# Mutating a minibinder against a winged helix-turn-helix regulator

The target was a winged helix-turn-helix transcriptional regulator from Bacillota.

Target sequence: MQEKFYKQAMLFKAMADANRLLILEYLMDGERCACKILEQLPISQPTLSHHMKILCDCDLVSARKDGKWMHYSINNATFIQLNELLEGYLQKRDTKDDCAI

Starting binder: SQALAYAAINGDPEGVTVEEALEEAQRYLKALEQEAATGIGLSDTADAIEWTIDFLEKYIAYAKEKGEDPELIAELEETVQKMKELLAEVRAQ

Predicted structure:
Amino acid sequence: MQEKFYKQAMLFKAMADANRLLILEYLMDGERCACKILEQLPISQPTLSHHMKILCDCDLVSARKDGKWMHYSINNATFIQLNELLEGYLQKRDTKDDCAI
Amino acid sequence: SQALAYAAINGDPEGVTVEEALEEAQRYLKALEQEAATGIGLSDTADAIEWTIDFLEKYIAYAKEKGEDPELIAELEETVQKMKELLAEVRAQ
């Protein structure tokens, strides 16, 4: 039970950064190599690798090596899970609370 | 040229030679110094330096265990020390 909420919190923590949201935005168009991402963001390669570690650890992003280049892509299954989580909060049950003693 | 990045993301030092690690670490230090000098995003920069130090120290332990060239290991340790100094400077701002 607590492990489920810990994993959900890790997803929100991973997204709670402007550079990581920008990275995800660039990946919306498909798989991108690290060099192309670095052309679009004012960050260094080690800073990109740090962000990618965070995104990969929670499965928001998948990493693969193709020869000498790192490639990153969005993990759709993880985003489907996140969408289902958010929709769950919108389906809040309207049960009457018995506050009158 | 991205052998260290791949190993660091996977948490696995295997497959990275000490020569590759030293070359990439020296490039990382220079890039992080330039990033820190902008004064923008210093919290991200500090986190990236700390994470890089942590992985490189794990790699150094691995390289020593495997009996890699001690002179190259010493240069890598010096590079890590400079990263620690940079981290302290960034956190002091």

All structures and binding effects were predicted computationally rather than measured.

## 1. Q2N+Y28W

Q2N+Y28W left predicted binding essentially unchanged. Binder Q2 had contacted only target M70. The shorter N2 lost the hydrogen bond to that residue's backbone but bonded to target Q45 and the K68 backbone. In helix 2, binder W28 kept the tyrosine's contact with target P46 but not with Q45. These changes may have offset each other, and the starting binder remained the current lead.

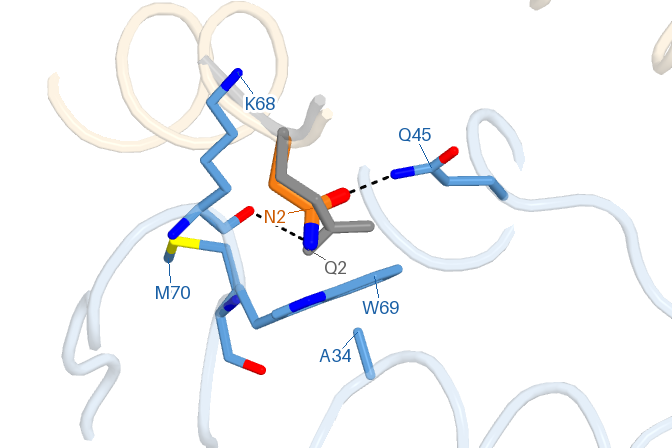
Q2N near target Q45, K68, W69 and M70, with the old side chain gray, the new one orange and target residues blue. The close-ups each come from a single predicted structure, whose polar contacts are dashed; the discussion ignores those that don't recur across predictions.

## 2. E35M+A48F

E35M+A48F produced a large predicted loss, and the binder could not be placed reliably. In helix 2, binder E35 had hydrogen-bonded to target S44 and T47, a role methionine fills poorly. In helix 3, binder A48 had sat against target T47 and H50, where a phenyl ring may not fit. Either mutation could have been responsible.

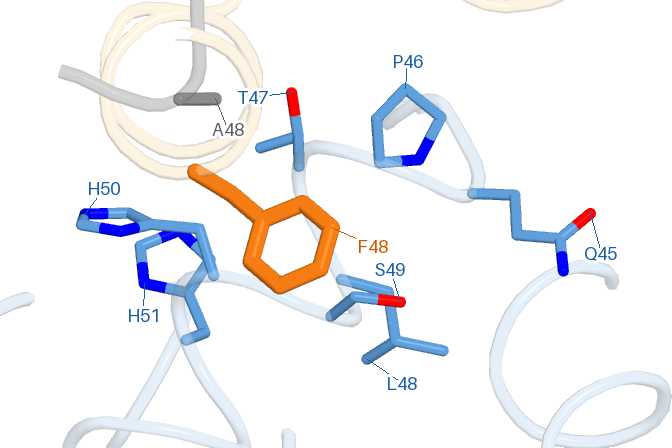
A48F laid onto the earlier pose, near target P46, T47, H50 and H51.

## 3. Q2N+A31E

With Q2N+A31E, predicted affinity increased. Binder A31 in helix 2 had only grazed target S44 and P46, whereas the longer glutamate hydrogen-bonded to the target's Q45 backbone and rested against P46. Binder N2 again bonded to target Q45 and K68. Since design 1 also carried Q2N, A31E was the likelier contributor, though it was not tested alone. This design became the current lead.

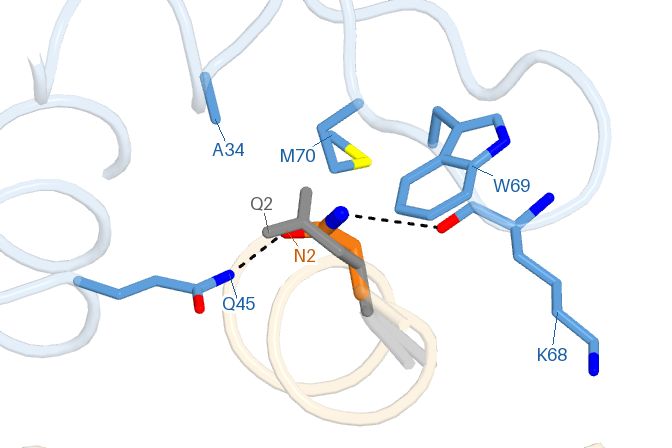
Q2N beside target Q45, K68, W69 and M70.

## 4. G15A+Y28W

G15A+Y28W brought a large predicted gain. Binder Y28 had lain against target Q45 and P46, while the broader indole covered P46 and S49. Binder loop position 15 had no lasting target contact before or after, although alanine may stiffen a loop. Binder N2 traded its bond to target Q45 for one to the M70 backbone, and binder I9 and A48 each lost a contact.

Aromatic rings stack well on proline, but Y28W had brought no net gain in design 1, so any benefit may have depended on the accompanying mutations. Both changes were carried into the current lead.

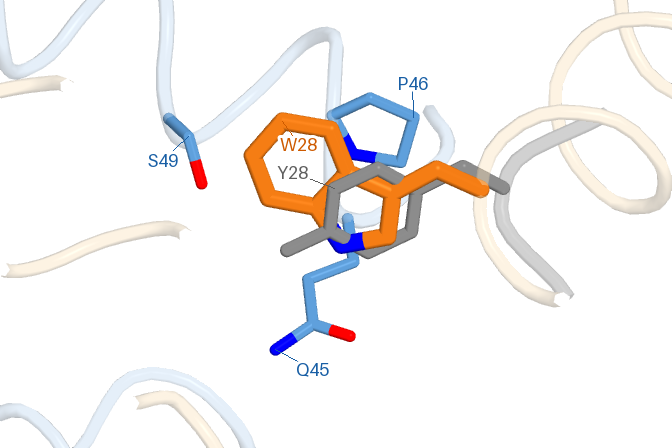
Y28W beside target Q45, P46 and S49.

## 5. E35T+W51K

Predicted affinity was much lower with E35T+W51K, and no dependable binding geometry emerged. Binder W51 in helix 3 had covered target S49, H50 and K53. Lysine removed that aromatic surface and may have been repelled by target K53. Threonine was probably too short to reproduce binder E35's bonds to target S44 and T47.

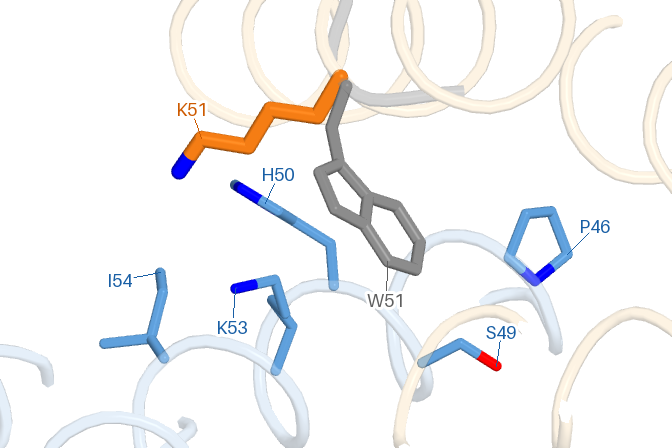
W51K laid onto the earlier pose, near target S49, H50 and K53.

## 6. A5W+E31L

A5W+E31L was expected to reduce affinity sharply. Binder A5 in helix 1 had scarcely reached the target, but tryptophan contacted a patch including target A34, L38, L48 and W69 and hydrogen-bonded to S49. The binder shifted, and its N2 lost contact with target M70. Binder L31 touched target S44 but lacked the glutamate's bond to Q45. The added packing apparently either displaced useful interactions or failed to make up for that bond.

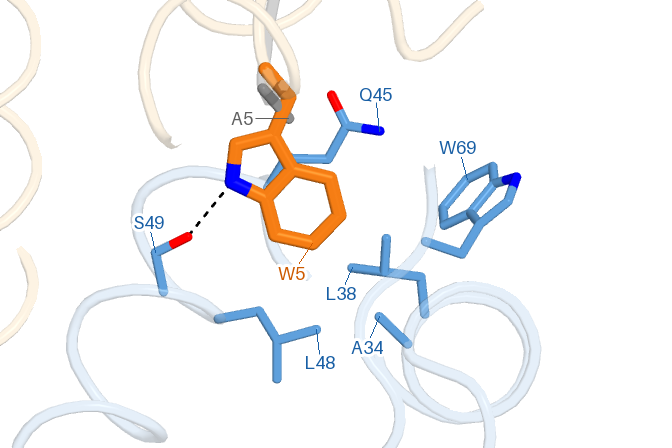
A5W near target A34, L38, L48, S49 and W69, with the old binder laid onto the new pose.

## 7. N2D+E35P

Predicted binding was greatly reduced by N2D+E35P. Binder D2 kept the asparagine's contacts with target K68, W69 and M70 and added a bond to Q45. Binder P35 lost the glutamate's hold on target S44 and T47, and binder D44 lost its bond to target H51. Proline, which can also distort a helix, was the more plausible cause.

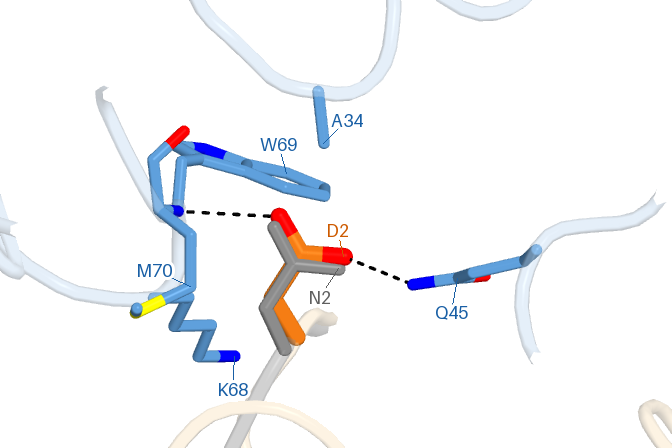
N2D beside target Q45, K68, W69 and M70.

## 8. V18L+R27Q+T52I

V18L+R27Q+T52I improved predicted binding. None of the new side chains, L18 and Q27 in helix 2 or I52 in helix 3, consistently touched the target. Binder R27 and T52 had merely brushed target Q45 and P46, respectively. At the binder's N-terminus, S1 gained a backbone bond to target K68, while N2 gained packing against K68 and bonded to the G67 backbone instead of M70's. Contacts at the mutated sites did not explain the gain. All three mutations entered the current lead.

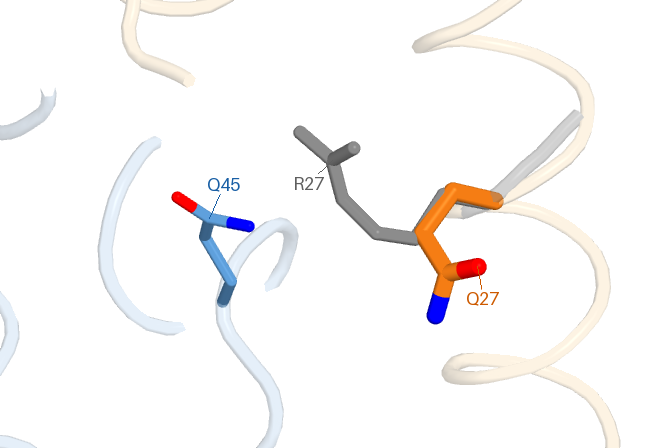
R27Q near target Q45.

## 9. N2Q+E31G

N2Q+E31G decreased predicted affinity. Binder Q2 stayed against target K68, W69 and M70, but bonded to the M70 backbone in place of those of G67 and W69. Binder G31 lost the glutamate's bond to target Q45 and its contact with P46, and glycine may also have loosened helix 2. The two effects could not be separated.

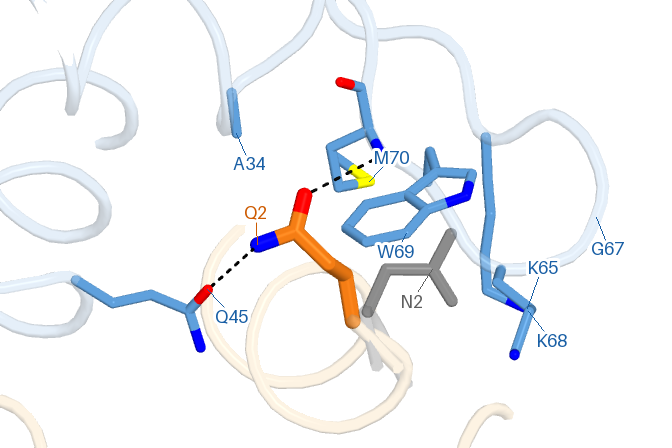
N2Q beside target G67, K68, W69 and M70.

## 10. N2F+L32T+A48L

A large predicted loss followed N2F+L32T+A48L, leaving the bound arrangement uncertain. Phenylalanine lacked the amide that suited binder N2 to the target backbone around G67 and W69. Threonine offered less nonpolar surface than binder L32 had presented to target P46 from helix 2. Binder L48 may also have crowded target T47 and H50.

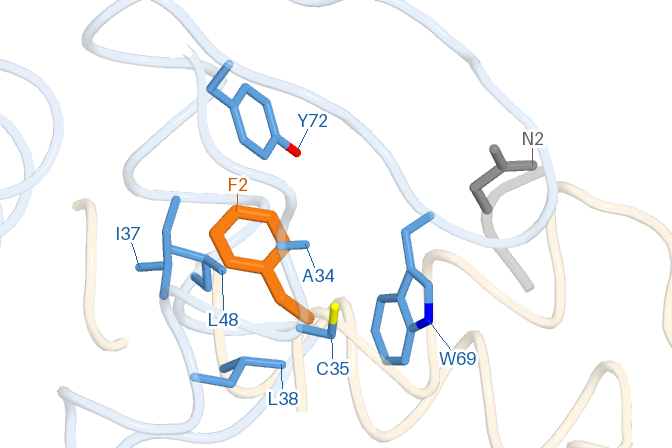
N2F laid onto the earlier pose, near target A34, L38, W69 and Y72.

## 11. L32M+E35S

Predicted affinity was lower for L32M+E35S. Binder M32 preserved the leucine's contact with target P46, but binder S35 hardly reached target S44 and lost the bonds there and to T47. Binder S1 and N2 also lost contacts around target G67 and K68. This suggested that position 35 needed length as well as polarity.

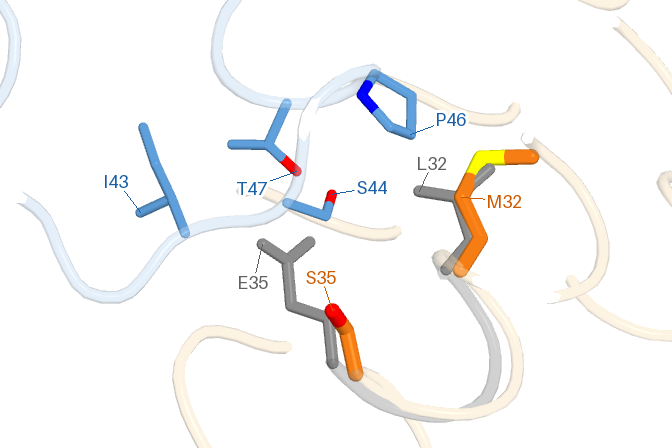
L32M+E35S beside target I43, S44, P46 and T47.

## 12. A5D+L32N+A48F

For A5D+L32N+A48F, predicted affinity decreased steeply, with no trustworthy model of the complex. Aspartate introduced a charge where binder A5 had skimmed target S49 and M70, and polar asparagine replaced the leucine against target P46. As in design 2, phenylalanine may have been too bulky beside target T47 and H50, but no single cause was isolated.

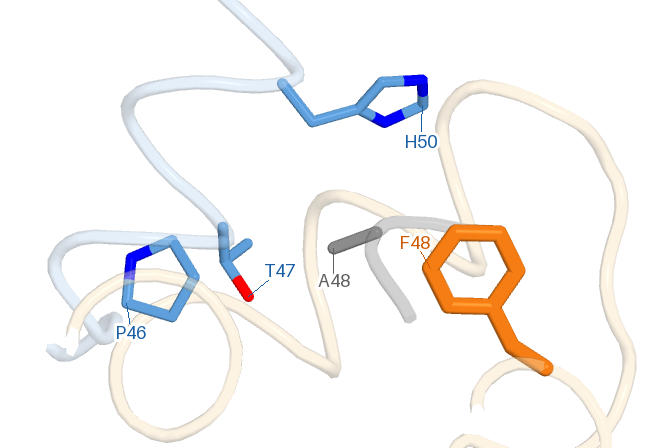
A48F laid onto the earlier pose, near target P46, T47 and H50.

## 13. E31G+D44E

E31G+D44E was expected to reduce affinity. In helix 3, binder E44 kept the aspartate's bonds to target N19 and H51, stayed near the like-charged D17, and added packing against T47 and H51. Binder G31 again lost its hold on target Q45 and P46, and bonds from the binder's N-terminus to target G67, K68 and W69 were lost. The parallel with design 9 pointed toward E31G.

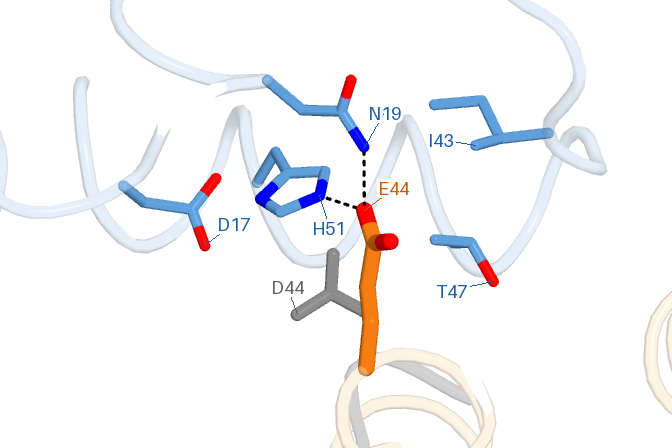
D44E beside target D17, N19, T47 and H51.

## 14. W28Q+A48L

W28Q+A48L strongly reduced predicted binding, and the binder's placement was unresolved. Glutamine lacked the flat ring that binder W28 had laid over target P46 and S49. Leucine again added bulk where binder A48 had fitted against target T47 and H50. Both mutations may have contributed.

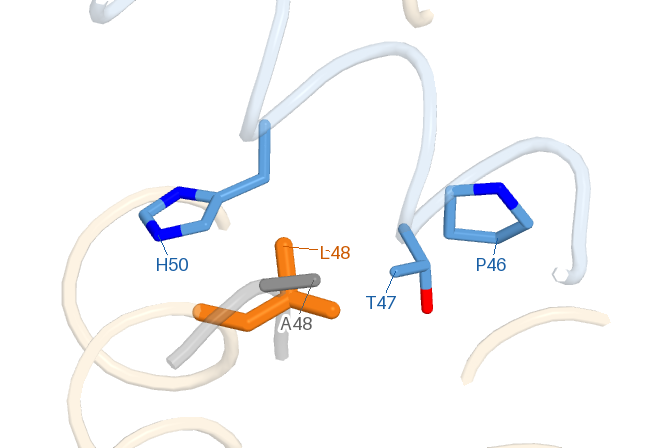
A48L near target P46, T47 and H50.

## 15. L32R+E35S

L32R+E35S gave a large predicted loss and no reliable docked structure. Serine again replaced the glutamate that bonded to target S44 and T47. The milder design 11 differed only at binder position 32, so arginine was less well tolerated there than methionine, probably because a charged group suits the nonpolar ring of target P46 poorly.

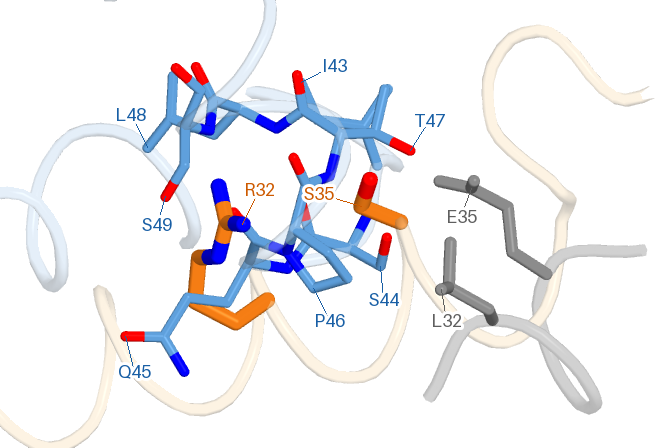
L32R+E35S laid onto the earlier pose, near target S44, Q45, P46 and T47.

## 16. Y6D+E35I

With Y6D+E35I, predicted affinity was lower. In helix 1, binder D6 still touched target K65 and M70, as the tyrosine had. Binder I35 only brushed target P42 and S44 and could not replace the glutamate's hydrogen bonds, a likely source of the loss. The binder's N-terminus also gave up contacts with target G67 and K68 while regaining a bond to M70.

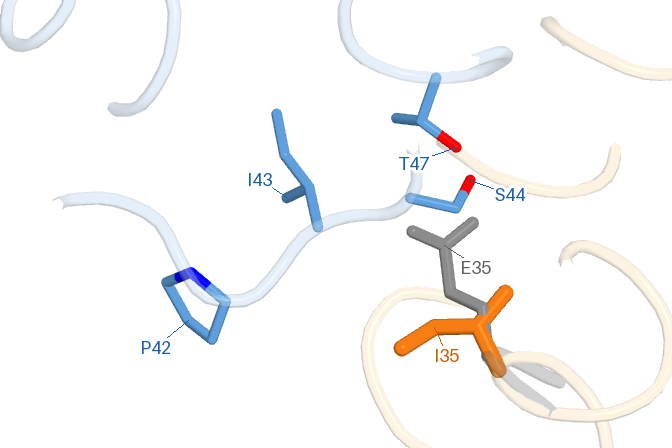
E35I beside target P42, I43, S44 and T47.

## What the predictions favored

Design 8 was the best overall, with much higher predicted affinity than the starting binder. It carried Q2N+G15A+V18L+R27Q+Y28W+A31E+T52I.

Final binder: SNALAYAAINGDPEAVTLEEALEEAQQWLKELEQEAATGIGLSDTADAIEWIIDFLEKYIAYAKEKGEDPELIAELEETVQKMKELLAEVRAQ

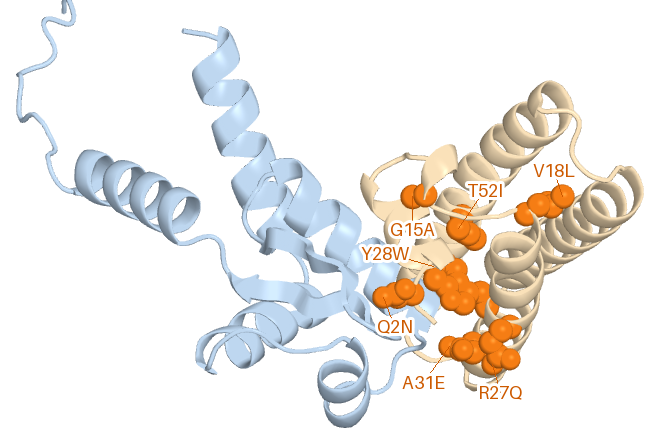
The final complex, with the target pale blue, the binder pale orange and side chains that differ from the start as orange spheres.

The predictions favored nonpolar packing around target P46, supplied by binder W28 and L32, alongside long hydrogen-bond acceptors: binder E31 for the target's Q45 backbone and binder E35 for target S44 and T47. In helix 3, they favored a small residue at binder position 48 and an aromatic one at 51 against target H50, while an acidic residue at 44 bonded to target N19 and H51. A short amide at binder position 2 suited the target backbone from G67 to W69. Binder Y6 and I9 added packing, the former against target K65 and M70 and the latter around C56 and Y72.

Every design that replaced binder E31 or E35, enlarged A48, or made position 32 polar or charged showed a predicted loss, as did those with a bulky aromatic at position 2 or 5. These were the changes to avoid, although each was tested only in combination with other mutations.